# Side-chain recognition between a minibinder and a DUF4440 protein

The target was a DUF4440 domain-containing protein from Myxococcaceae.

Target sequence: MTTSSADDVNTLTKLEGDVMRAIQTKDLATLKALTSEDFIYRGADGAEMNRETFVTGVNEIPGHITSIEADGMKTHVFGDTGIMAGIQRSRLRMTDGSEASDAVYFTDVWQRRDGKWLMVFAHSSPVPPTDAVPQPQ

Starting binder sequence: SAKAALRRLIRRFAWFEPIAKIYQQRVDAGNLGAVVNPDTPEGQFARRQMRKHLTPEEYEEVVAEARR

This is the structural model for those sequences.
Amino acid sequence: MTTSSADDVNTLTKLEGDVMRAIQTKDLATLKALTSEDFIYRGADGAEMNRETFVTGVNEIPGHITSIEADGMKTHVFGDTGIMAGIQRSRLRMTDGSEASDAVYFTDVWQRRDGKWLMVFAHSSPVPPTDAVPQPQ
Amino acid sequence: SAKAALRRLIRRFAWFEPIAKIYQQRVDAGNLGAVVNPDTPEGQFARRQMRKHLTPEEYEEVVAEARR
């Protein structure tokens, strides 16, 4: 019995989480294992990185990523291709205690190669400027 | 100007947005010394990016302004 689209959606959802955890912990071996050799990342400013540059960039992040999560993920699977889109929210603390958080839209393309899902393309874009409605605590 | 050069440069860090946000806050506050402090990991990172993306003249302008 071949893998169903629902199984693939669940697998890709887990793998997106694994990538975010690997970024957070600077687990470079996992990042390399989950990205293809021809991986391309394109950032919000049009900056483009290959796998080597992306992995190096994660390793060079100054400070600590205190959280990184995805919201509102949407998934489309077409045979051996999966498209994952959502909002990545993250928080960073520098060694001097300064902190920032941000959100970006992402669209990631996964491809099954030799029975394994690999991220082959990642594109981030800015979340439109909105005044976040303050939430009561 | 040094602030303008740093603002352009910081957008190239934007692949991980909280980094860019912290550096932009420091530039907006006029705290260029913290941005390029060679004794901190954050300043060492900024200096590596400056060497990659700024001319030597722009690099020295930023460092000189940060000391004022």
């Amino acid at each position: 019995m071949t893998t169903s689209s629902a199984d693939d959606v669940n697998t890709l959802t887990k793998l997106e989480g694994d990538v975010m955890r690997a970024i957070q912990t600077k687990d470079l071996a996992t990042l390399k294992a989950l990205t293809s050799e021809d991986f391309i990342y394109r950032g919000a400013d049009g900056a483009e990185m290959n796998r080597e540059t992306f992995v190096t960039g994660v390793n060079e992040i100054p400070g600590h990523i205190t959280s990184i999560e995805a919201d509102g993920m949407k998934t489309h699977v077409f045979g051996d291709t999966g498209i994952m889109a959502g909002i990545q929210r993250s928080r960073l603390r520098m060694t001097d205690g300064s902190e920032a958080s941000d959100a970006v839209y992402f669209t990631d393309v996964w491809q099954r190669r030799d029975g394994k899902w690999l991220m082959v393309f990642a594109h981030s874009s800015p979340v439109p400027p909105t005044d976040a409605v303050p939430q009561p605590q | 100007s040094a602030k303008a050069a740093l603002r352009r440069l910081i957008r190239r860090f934007a692949w991980f947005e909280p980094i860019a946000k912290i550096y932009q806050q420091r530039v907006d506050a006029g705290n260029l010394g913290a941005v390029v402090n060679p004794d901190t990991p954050e300043g060492q990172f900024a200096r590596r990016q400056m060497r990659k993306h700024l001319t030597p003249e722009e690099y020295e302008e930023v460092v000189a302004e940060a000391r004022r």

Every structure described here, and every gain, loss or neutral result, was estimated by computation rather than measured.

## Arg48Leu

The Arg48Leu variant ranked about level with the starting design, which remained the reference. In the binder's fourth helix, Arg48 had made no consistent contact with the target, and leucine only grazed the target's Glu60. Neither side chain appeared to contribute much from this peripheral position.

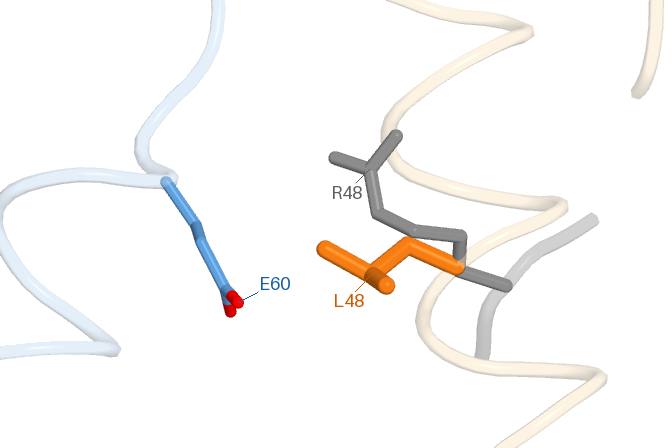
Arg48Leu beside target Glu60, with the old side chain in gray, the new one in orange and the target residue in blue. Throughout, dashed lines are the polar contacts of just the one model drawn; a bond that most other predictions lack is treated as absent in the text.

## Arg11Pro, Ile22Glu and Phe45Tyr

Together, Arg11Pro, Ile22Glu and Phe45Tyr were expected to make little difference and were not kept. Proline in the first helix rested against target Asp45, where arginine had formed a salt bridge. Glu22, in the second helix, retained isoleucine's contact with target Met94 but not those with Glu99 and Ala100. In the fourth helix, Tyr45 stayed on target Pro62 and also reached Glu60. Binder Lys21 meanwhile lost its hydrogen bond to the backbone of target Ser101. Gains may have offset losses, or each may have mattered little.

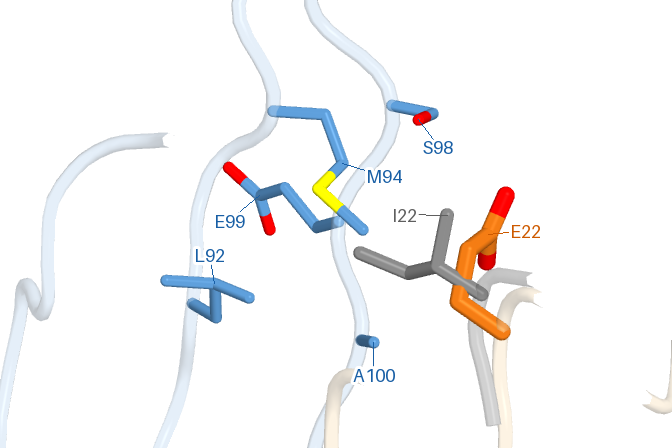
Ile22Glu with target Leu92, Met94, Ser98, Glu99 and Ala100.

## Glu42Asp

Glu42Asp ranked higher and became the reference. In the fourth helix, glutamate had lain against target Met94 and Thr95, hydrogen bonding to the threonine's side chain and backbone. The shorter aspartate gave up Thr95, kept Met94 and remained near the like charge of target Asp96. These contacts did not explain the improvement, which came despite the loss of hydrogen bonds.

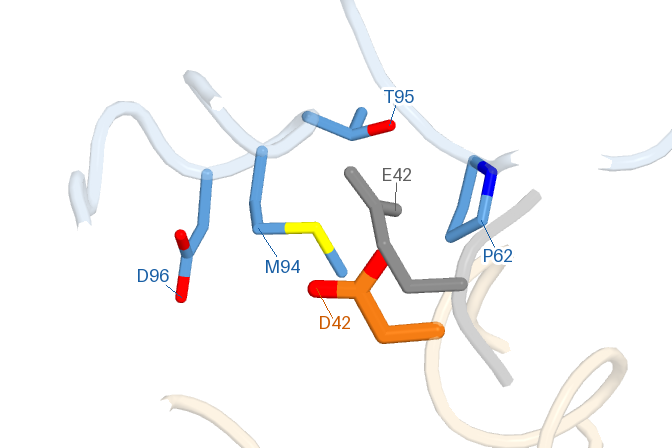
Glu42Asp with target Pro62, Met94, Thr95 and Asp96.

## Trp15Asp, Phe16Tyr and Lys21Tyr

The combination of Trp15Asp, Phe16Tyr and Lys21Tyr ranked far lower. In the reference, the binder's loop residue Trp15 covered target Tyr41, Met49, Phe54, Gly57, Val58 and Ile61, with Phe16 on an adjoining patch and Lys21 along the target strand from Ala100 to Asp102. The variant could not be placed reliably on the target, so its contacts were unknown. Offering a carboxylate to a largely nonpolar surface was a plausible cause, although no substitution was isolated.

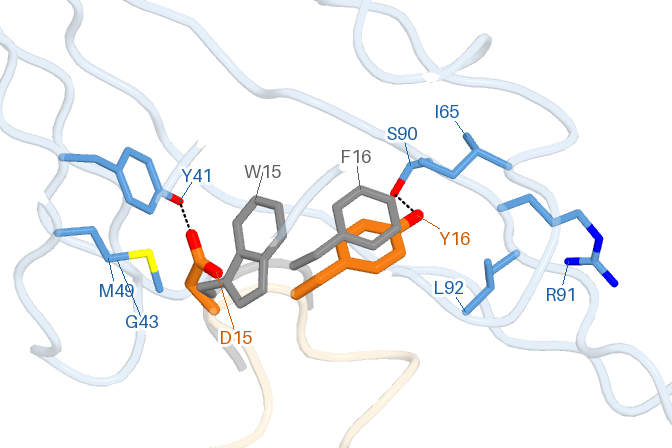
Trp15Asp and Phe16Tyr with target residues including Tyr41, Met49, Ile65, Ser90 and Leu92.

## Phe16Leu

On its own, Phe16Leu was expected to hurt. From the binder's loop, the phenyl ring had spanned target Ile61, Ile65, Ser90 and Leu92, whereas leucine reached only the isoleucines. Hydrophobic character alone therefore seemed insufficient, and the patch probably favored the breadth of an aromatic ring.

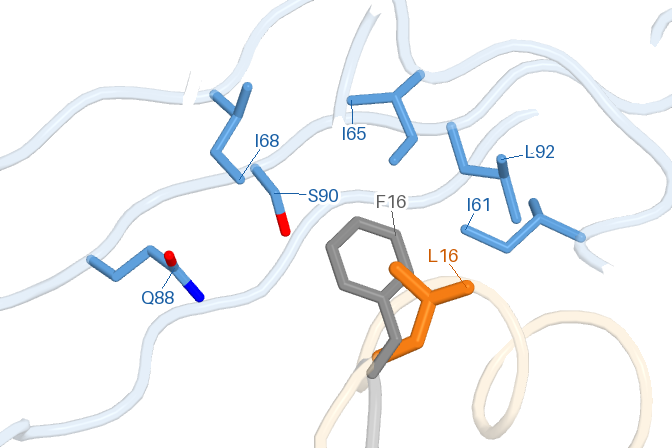
Phe16Leu with target residues including Ile61, Ile65, Ser90 and Leu92.

## Ile19Leu

With Ile19Leu, the design ranked far higher, and this substitution joined Glu42Asp in the reference. Isoleucine in the second helix had touched target Ile61 and Pro62; leucine instead lay between Pro62 and Leu92. Binder Asp42 and Phe45 gained contacts with target Pro62 and Glu60, respectively, while some other packing was lost, including that of binder Tyr23 against target Met94. Because the side chains are isomers, the gain probably reflected shape: branching farther from the backbone may have suited both the nonpolar surface and the helix.

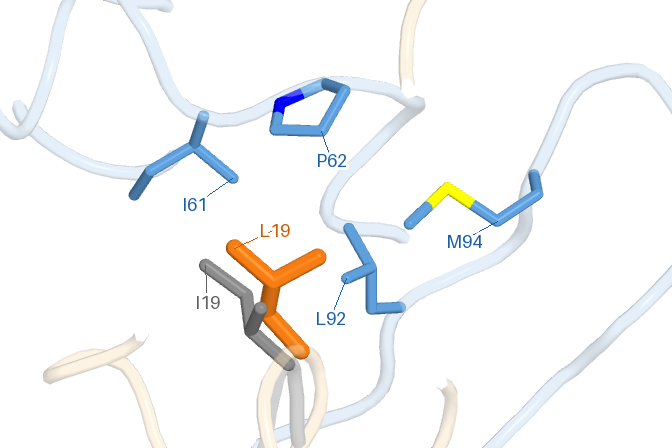
Ile19Leu among target Ile61, Pro62, Leu92 and Met94.

## Leu19Val

Leu19Val ranked far below the new reference. Valine still met target Pro62 and Leu92, but the surrounding packing shifted: binder Phe16 and Ile22 lost contact with Leu92, while binder Pro18 gained it. Valine is shorter than leucine and, like isoleucine, branches at the beta carbon. The poorer showing of both suggested that leucine's particular shape helped the whole nonpolar cluster fit.

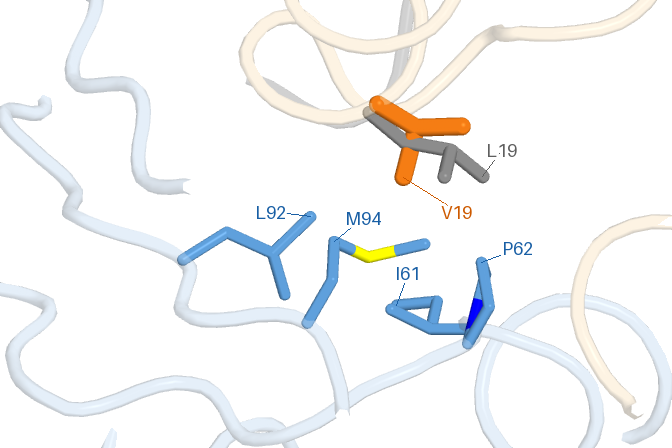
Leu19Val among target Ile61, Pro62, Leu92 and Met94.

## Trp15Ile

The loop substitution Trp15Ile was expected to hurt severely. Isoleucine preserved contacts with target Met49, Phe54 and Gly57 but fell short of Tyr41, Val58 and Ile61. A compact aliphatic group apparently could not replace the wide, flat indole across this hydrophobic surface.

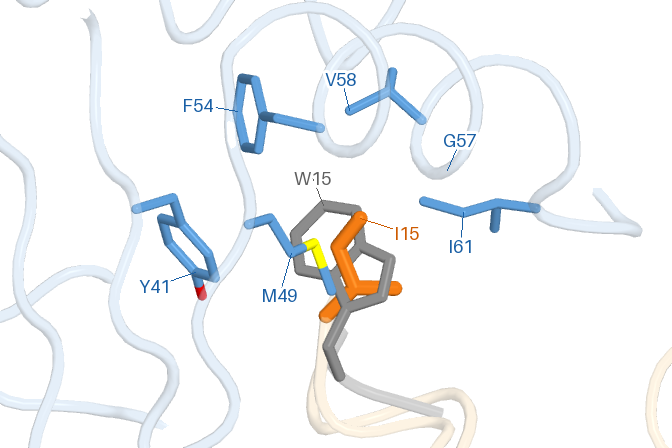
Trp15Ile against target Tyr41, Met49, Phe54, Gly57, Val58 and Ile61.

## Arg7Tyr, Asn37Asp and Glu65Ala

A variant carrying Arg7Tyr, Asn37Asp and Glu65Ala ranked lower. These positions, in the first helix, a loop and the fifth helix, had no persistent contact with the target before or after. Elsewhere, the backbone of binder Trp15 gained a hydrogen bond to target Tyr41, and binder Glu17 came near the like charge of target Asp102. Such indirect shifts gave no clear explanation for the decline.

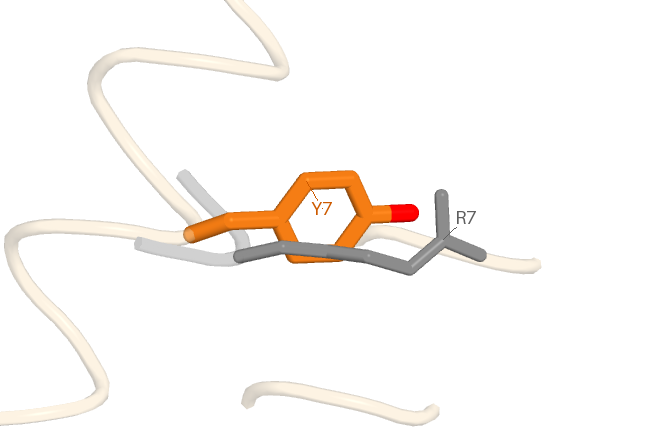
Arg7Tyr, with no target residue near enough to be drawn.

## Glu17Ala, Gln25Arg and Lys52Arg

Glu17Ala, Gln25Arg and Lys52Arg left the ranking essentially unchanged, and the reference stood. In the second helix, Ala17 removed an acidic group from beside target Asp102 but lost glutamate's contact with Val104. Arg25 hydrogen bonded to the backbone of target Glu99, a residue that glutamine had only brushed. In the fourth helix, Arg52 formed a salt bridge with target Glu60 where lysine had lacked a steady partner, and binder Arg48 did likewise. The new polar contacts brought no net benefit, perhaps because water competes well for such groups.

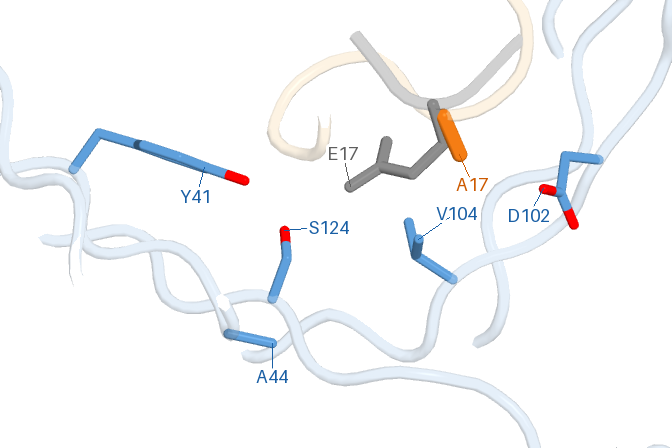
Glu17Ala with target Tyr41, Ala44, Asp102, Val104 and Ser124.

## Glu65Ala

Tested alone, Glu65Ala ranked lower. Neither residue engaged the target from the fifth helix, and scattered changes elsewhere, such as binder Asp42 leaving target Pro62, supplied no clear cause. An effect on the binder's own fold or charge balance was possible. This substitution might also have accounted for the decline seen when it accompanied Arg7Tyr and Asn37Asp.

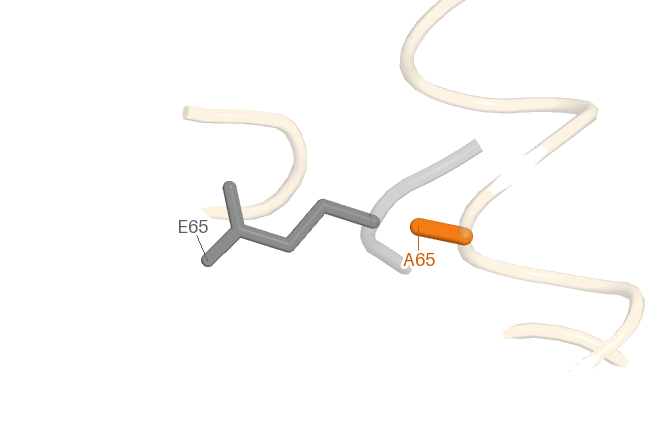
Glu65Ala, with no target residue within drawing distance.

## Phe16Tyr

Phe16Tyr was expected to be roughly neutral and was not adopted. Tyrosine maintained the ring's packing against target Ile61, Ile65 and Leu92, and replaced the packing against Ser90 with a hydrogen bond. Set beside Phe16Leu, this supported a preference for an aromatic ring, with the hydroxyl merely tolerated. It also made Phe16Tyr an unlikely sole cause of the large drop with Trp15Asp and Lys21Tyr.

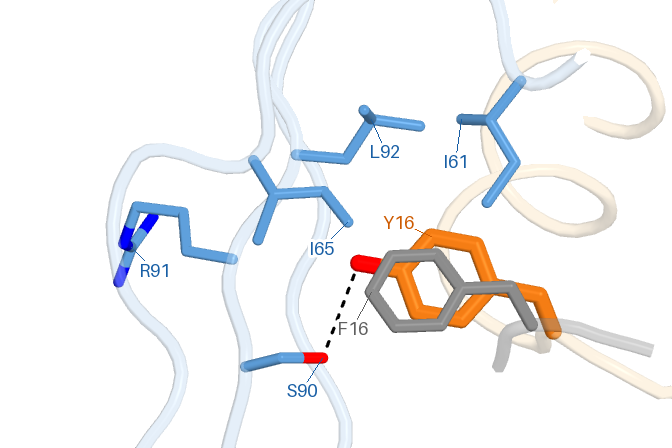
Phe16Tyr with target Ile61, Ile65, Ser90, Arg91 and Leu92.

## Lys21Phe

Introducing Lys21Phe into the second helix made the design rank much lower. Phenylalanine kept the contact with target Ala100, but the hydrogen bond to the Ser101 backbone disappeared. That bond had also vanished in the neutral variant containing Ile22Glu, so its loss was probably not the whole explanation. Replacing a flexible cation with a rigid nonpolar ring near target Asp102 may have mattered as well.

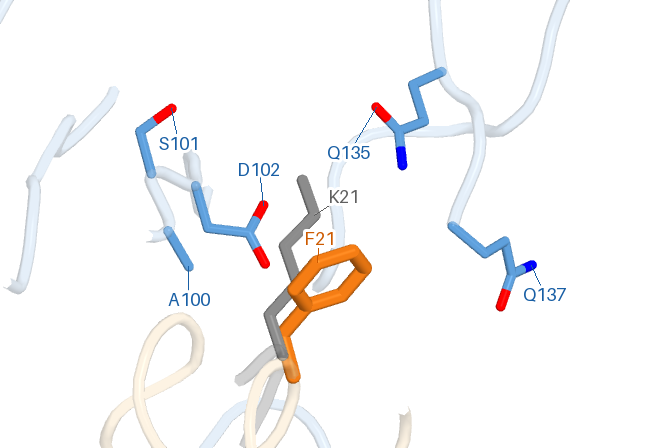
Lys21Phe with target residues including Ala100, Ser101 and Asp102.

## Arg7Tyr, Glu17Arg and Gln25Arg

In combination, Arg7Tyr, Glu17Arg and Gln25Arg were expected to help, and all three entered the reference. Position 7 remained out of contact. Arg17 gave up glutamate's packing against target Val104 but formed a salt bridge with Asp102, and Arg25 again hydrogen bonded to the backbone of target Glu99. Charge reversal beside the aspartate was an attractive explanation, since the other substitutions had each appeared in variants that brought no gain. Their individual contributions, however, were not separated.

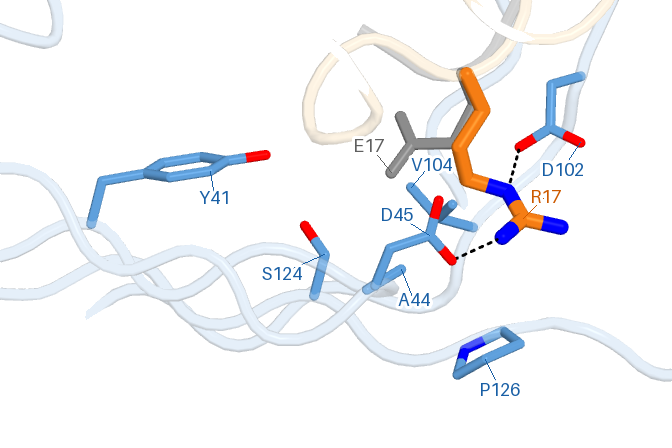
Glu17Arg with target residues including Ala44, Asp45, Asp102 and Val104.

## Trp15Val, Lys21His and Asp42Trp

Trp15Val, Lys21His and Asp42Trp together ranked far lower. Valine lost the indole's contacts with target Tyr41 and Ile61. His21 hydrogen bonded to target Asp102, but lacked the salt bridge that lysine made there in the current reference, as well as its bond to the Ser101 backbone. Trp42 extended from target Met94 to Leu92 and Ser98, hydrogen bonding to the serine. Any benefit from that larger footprint was probably outweighed at positions 15 and 21, both already sensitive to single substitutions.

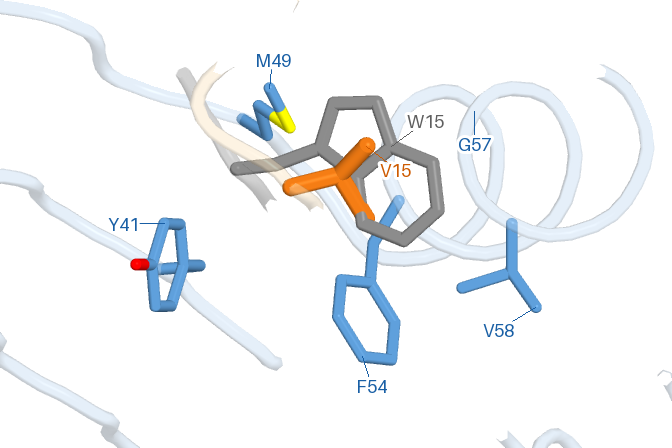
Trp15Val, with the old binder superimposed on the new pose, beside target Tyr41, Met49, Phe54, Gly57 and Val58.

## Trp15Tyr, Arg17Tyr and Ile22His

The set of Trp15Tyr, Arg17Tyr and Ile22His was expected to hurt greatly. Tyr15 covered much of the tryptophan's patch and hydrogen bonded to the backbone of target Gly57, but missed Val58. Tyr17 exchanged the salt bridge to target Asp102 for a backbone hydrogen bond to Ala44 and added packing against Val104 and Pro126. His22 kept target Met94 while losing Leu92, Glu99 and Ala100. Each substitution sacrificed something, so the cost could not be assigned to any one.

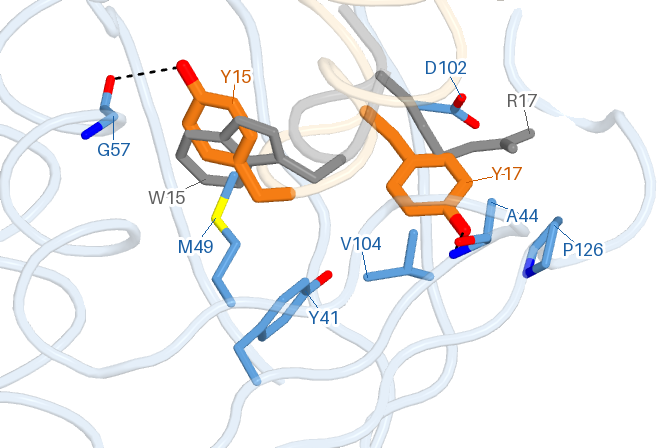
Trp15Tyr and Arg17Tyr with target residues including Tyr41, Ala44, Gly57, Asp102 and Val104.

## Arg17His

By itself, Arg17His ranked far lower. Histidine hydrogen bonded to target Asp102 and touched Val104, but the salt bridge was gone, and binder Trp15 lost contact with target Phe54. Histidine is shorter than arginine and mostly uncharged at neutral pH, so the result suggested that a hydrogen bond was a poor replacement for the ion pair.

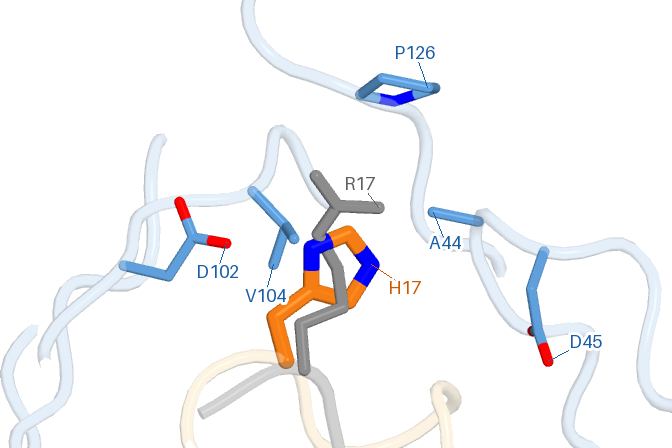
Arg17His with target Ala44, Asp45, Asp102, Val104 and Pro126.

## Pro18Arg

Pro18Arg was expected to hurt substantially. Near the start of the second helix, proline had nestled against target Ser90, Ala100, Ser101 and Asp102. Arginine retained these partners, reached Leu92 and hydrogen bonded to Ser90, while binder Phe16 lost its contact with that serine. Proline's compact, rigid ring may have set the local backbone and left room for its neighbors in a way that a long side chain could not.

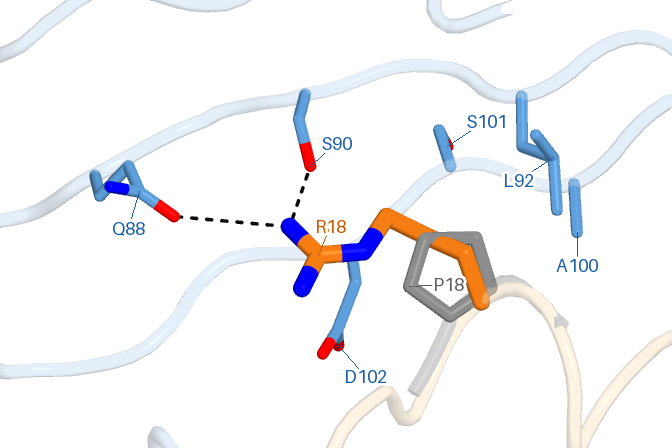
Pro18Arg with target Gln88, Ser90, Leu92, Ala100, Ser101 and Asp102.

## Pro18Trp

At the same position, Pro18Trp ranked far below the reference. The indole hydrogen bonded to target Ser90 and spread onto Ile61, Ile65 and Leu92, a surface already occupied by the binder's aromatic loop. Binder Trp15 lost target Ile61, and binder Phe16 lost target Ile65 and Ser90. As with arginine, the larger residue appeared to win its contacts at its neighbors' expense.

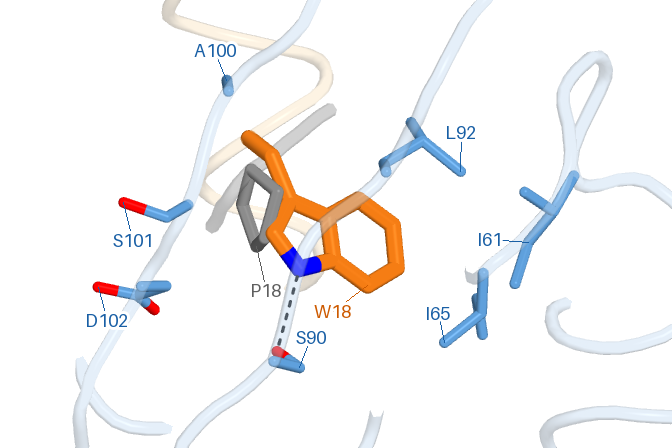
Pro18Trp with target residues including Ile61, Ile65, Ser90 and Leu92.

## The resulting design

The best design overall was the reference established by Arg7Tyr, Glu17Arg and Gln25Arg, which also carried Glu42Asp and Ile19Leu. It ranked far higher than the starting binder, and its interface was predicted with confidence.

Final binder sequence: SAKAALYRLIRRFAWFRPLAKIYQRRVDAGNLGAVVNPDTPDGQFARRQMRKHLTPEEYEEVVAEARR

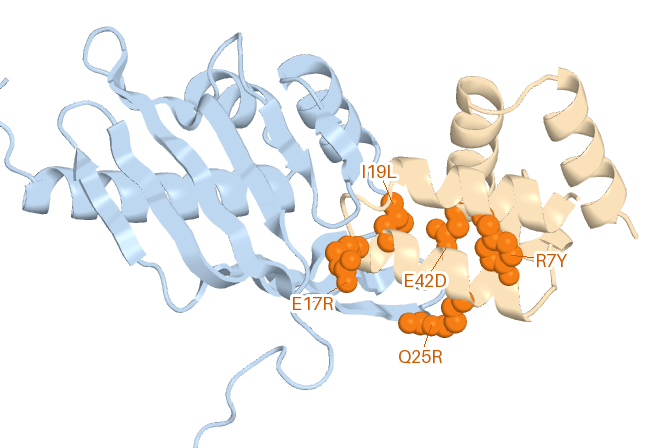
The whole final complex, with the target in pale blue, the binder in pale orange and the side chains that differ from the start as orange spheres.

## What the predictions favored

The predicted interface rested chiefly on the binder's aromatic loop and second helix. The calculations favored tryptophan at position 15, covering the broad surface around target Tyr41, Met49 and Val58, and phenylalanine or tyrosine at 16, against target Ile61, Ile65 and Leu92. They preferred a compact proline at 18 and leucine at 19, between target Pro62 and Leu92.

Beside this nonpolar core, they favored positive charge near target Asp102, supplied by binder Arg17 and Lys21. Aspartate was preferred to glutamate at binder position 42, and glutamate to alanine at 65, for reasons the contacts did not reveal. Additional contacts around target Glu60 brought no evident advantage.

The predictions argued against shrinking the binder's aromatic residues, placing bulky side chains at 18 or beta-branched ones at 19, and exchanging the cations at 17 and 21 for neutral rings. New hydrogen bonds and larger footprints were unreliable guides to improvement, especially when they displaced a well-fitted neighbor.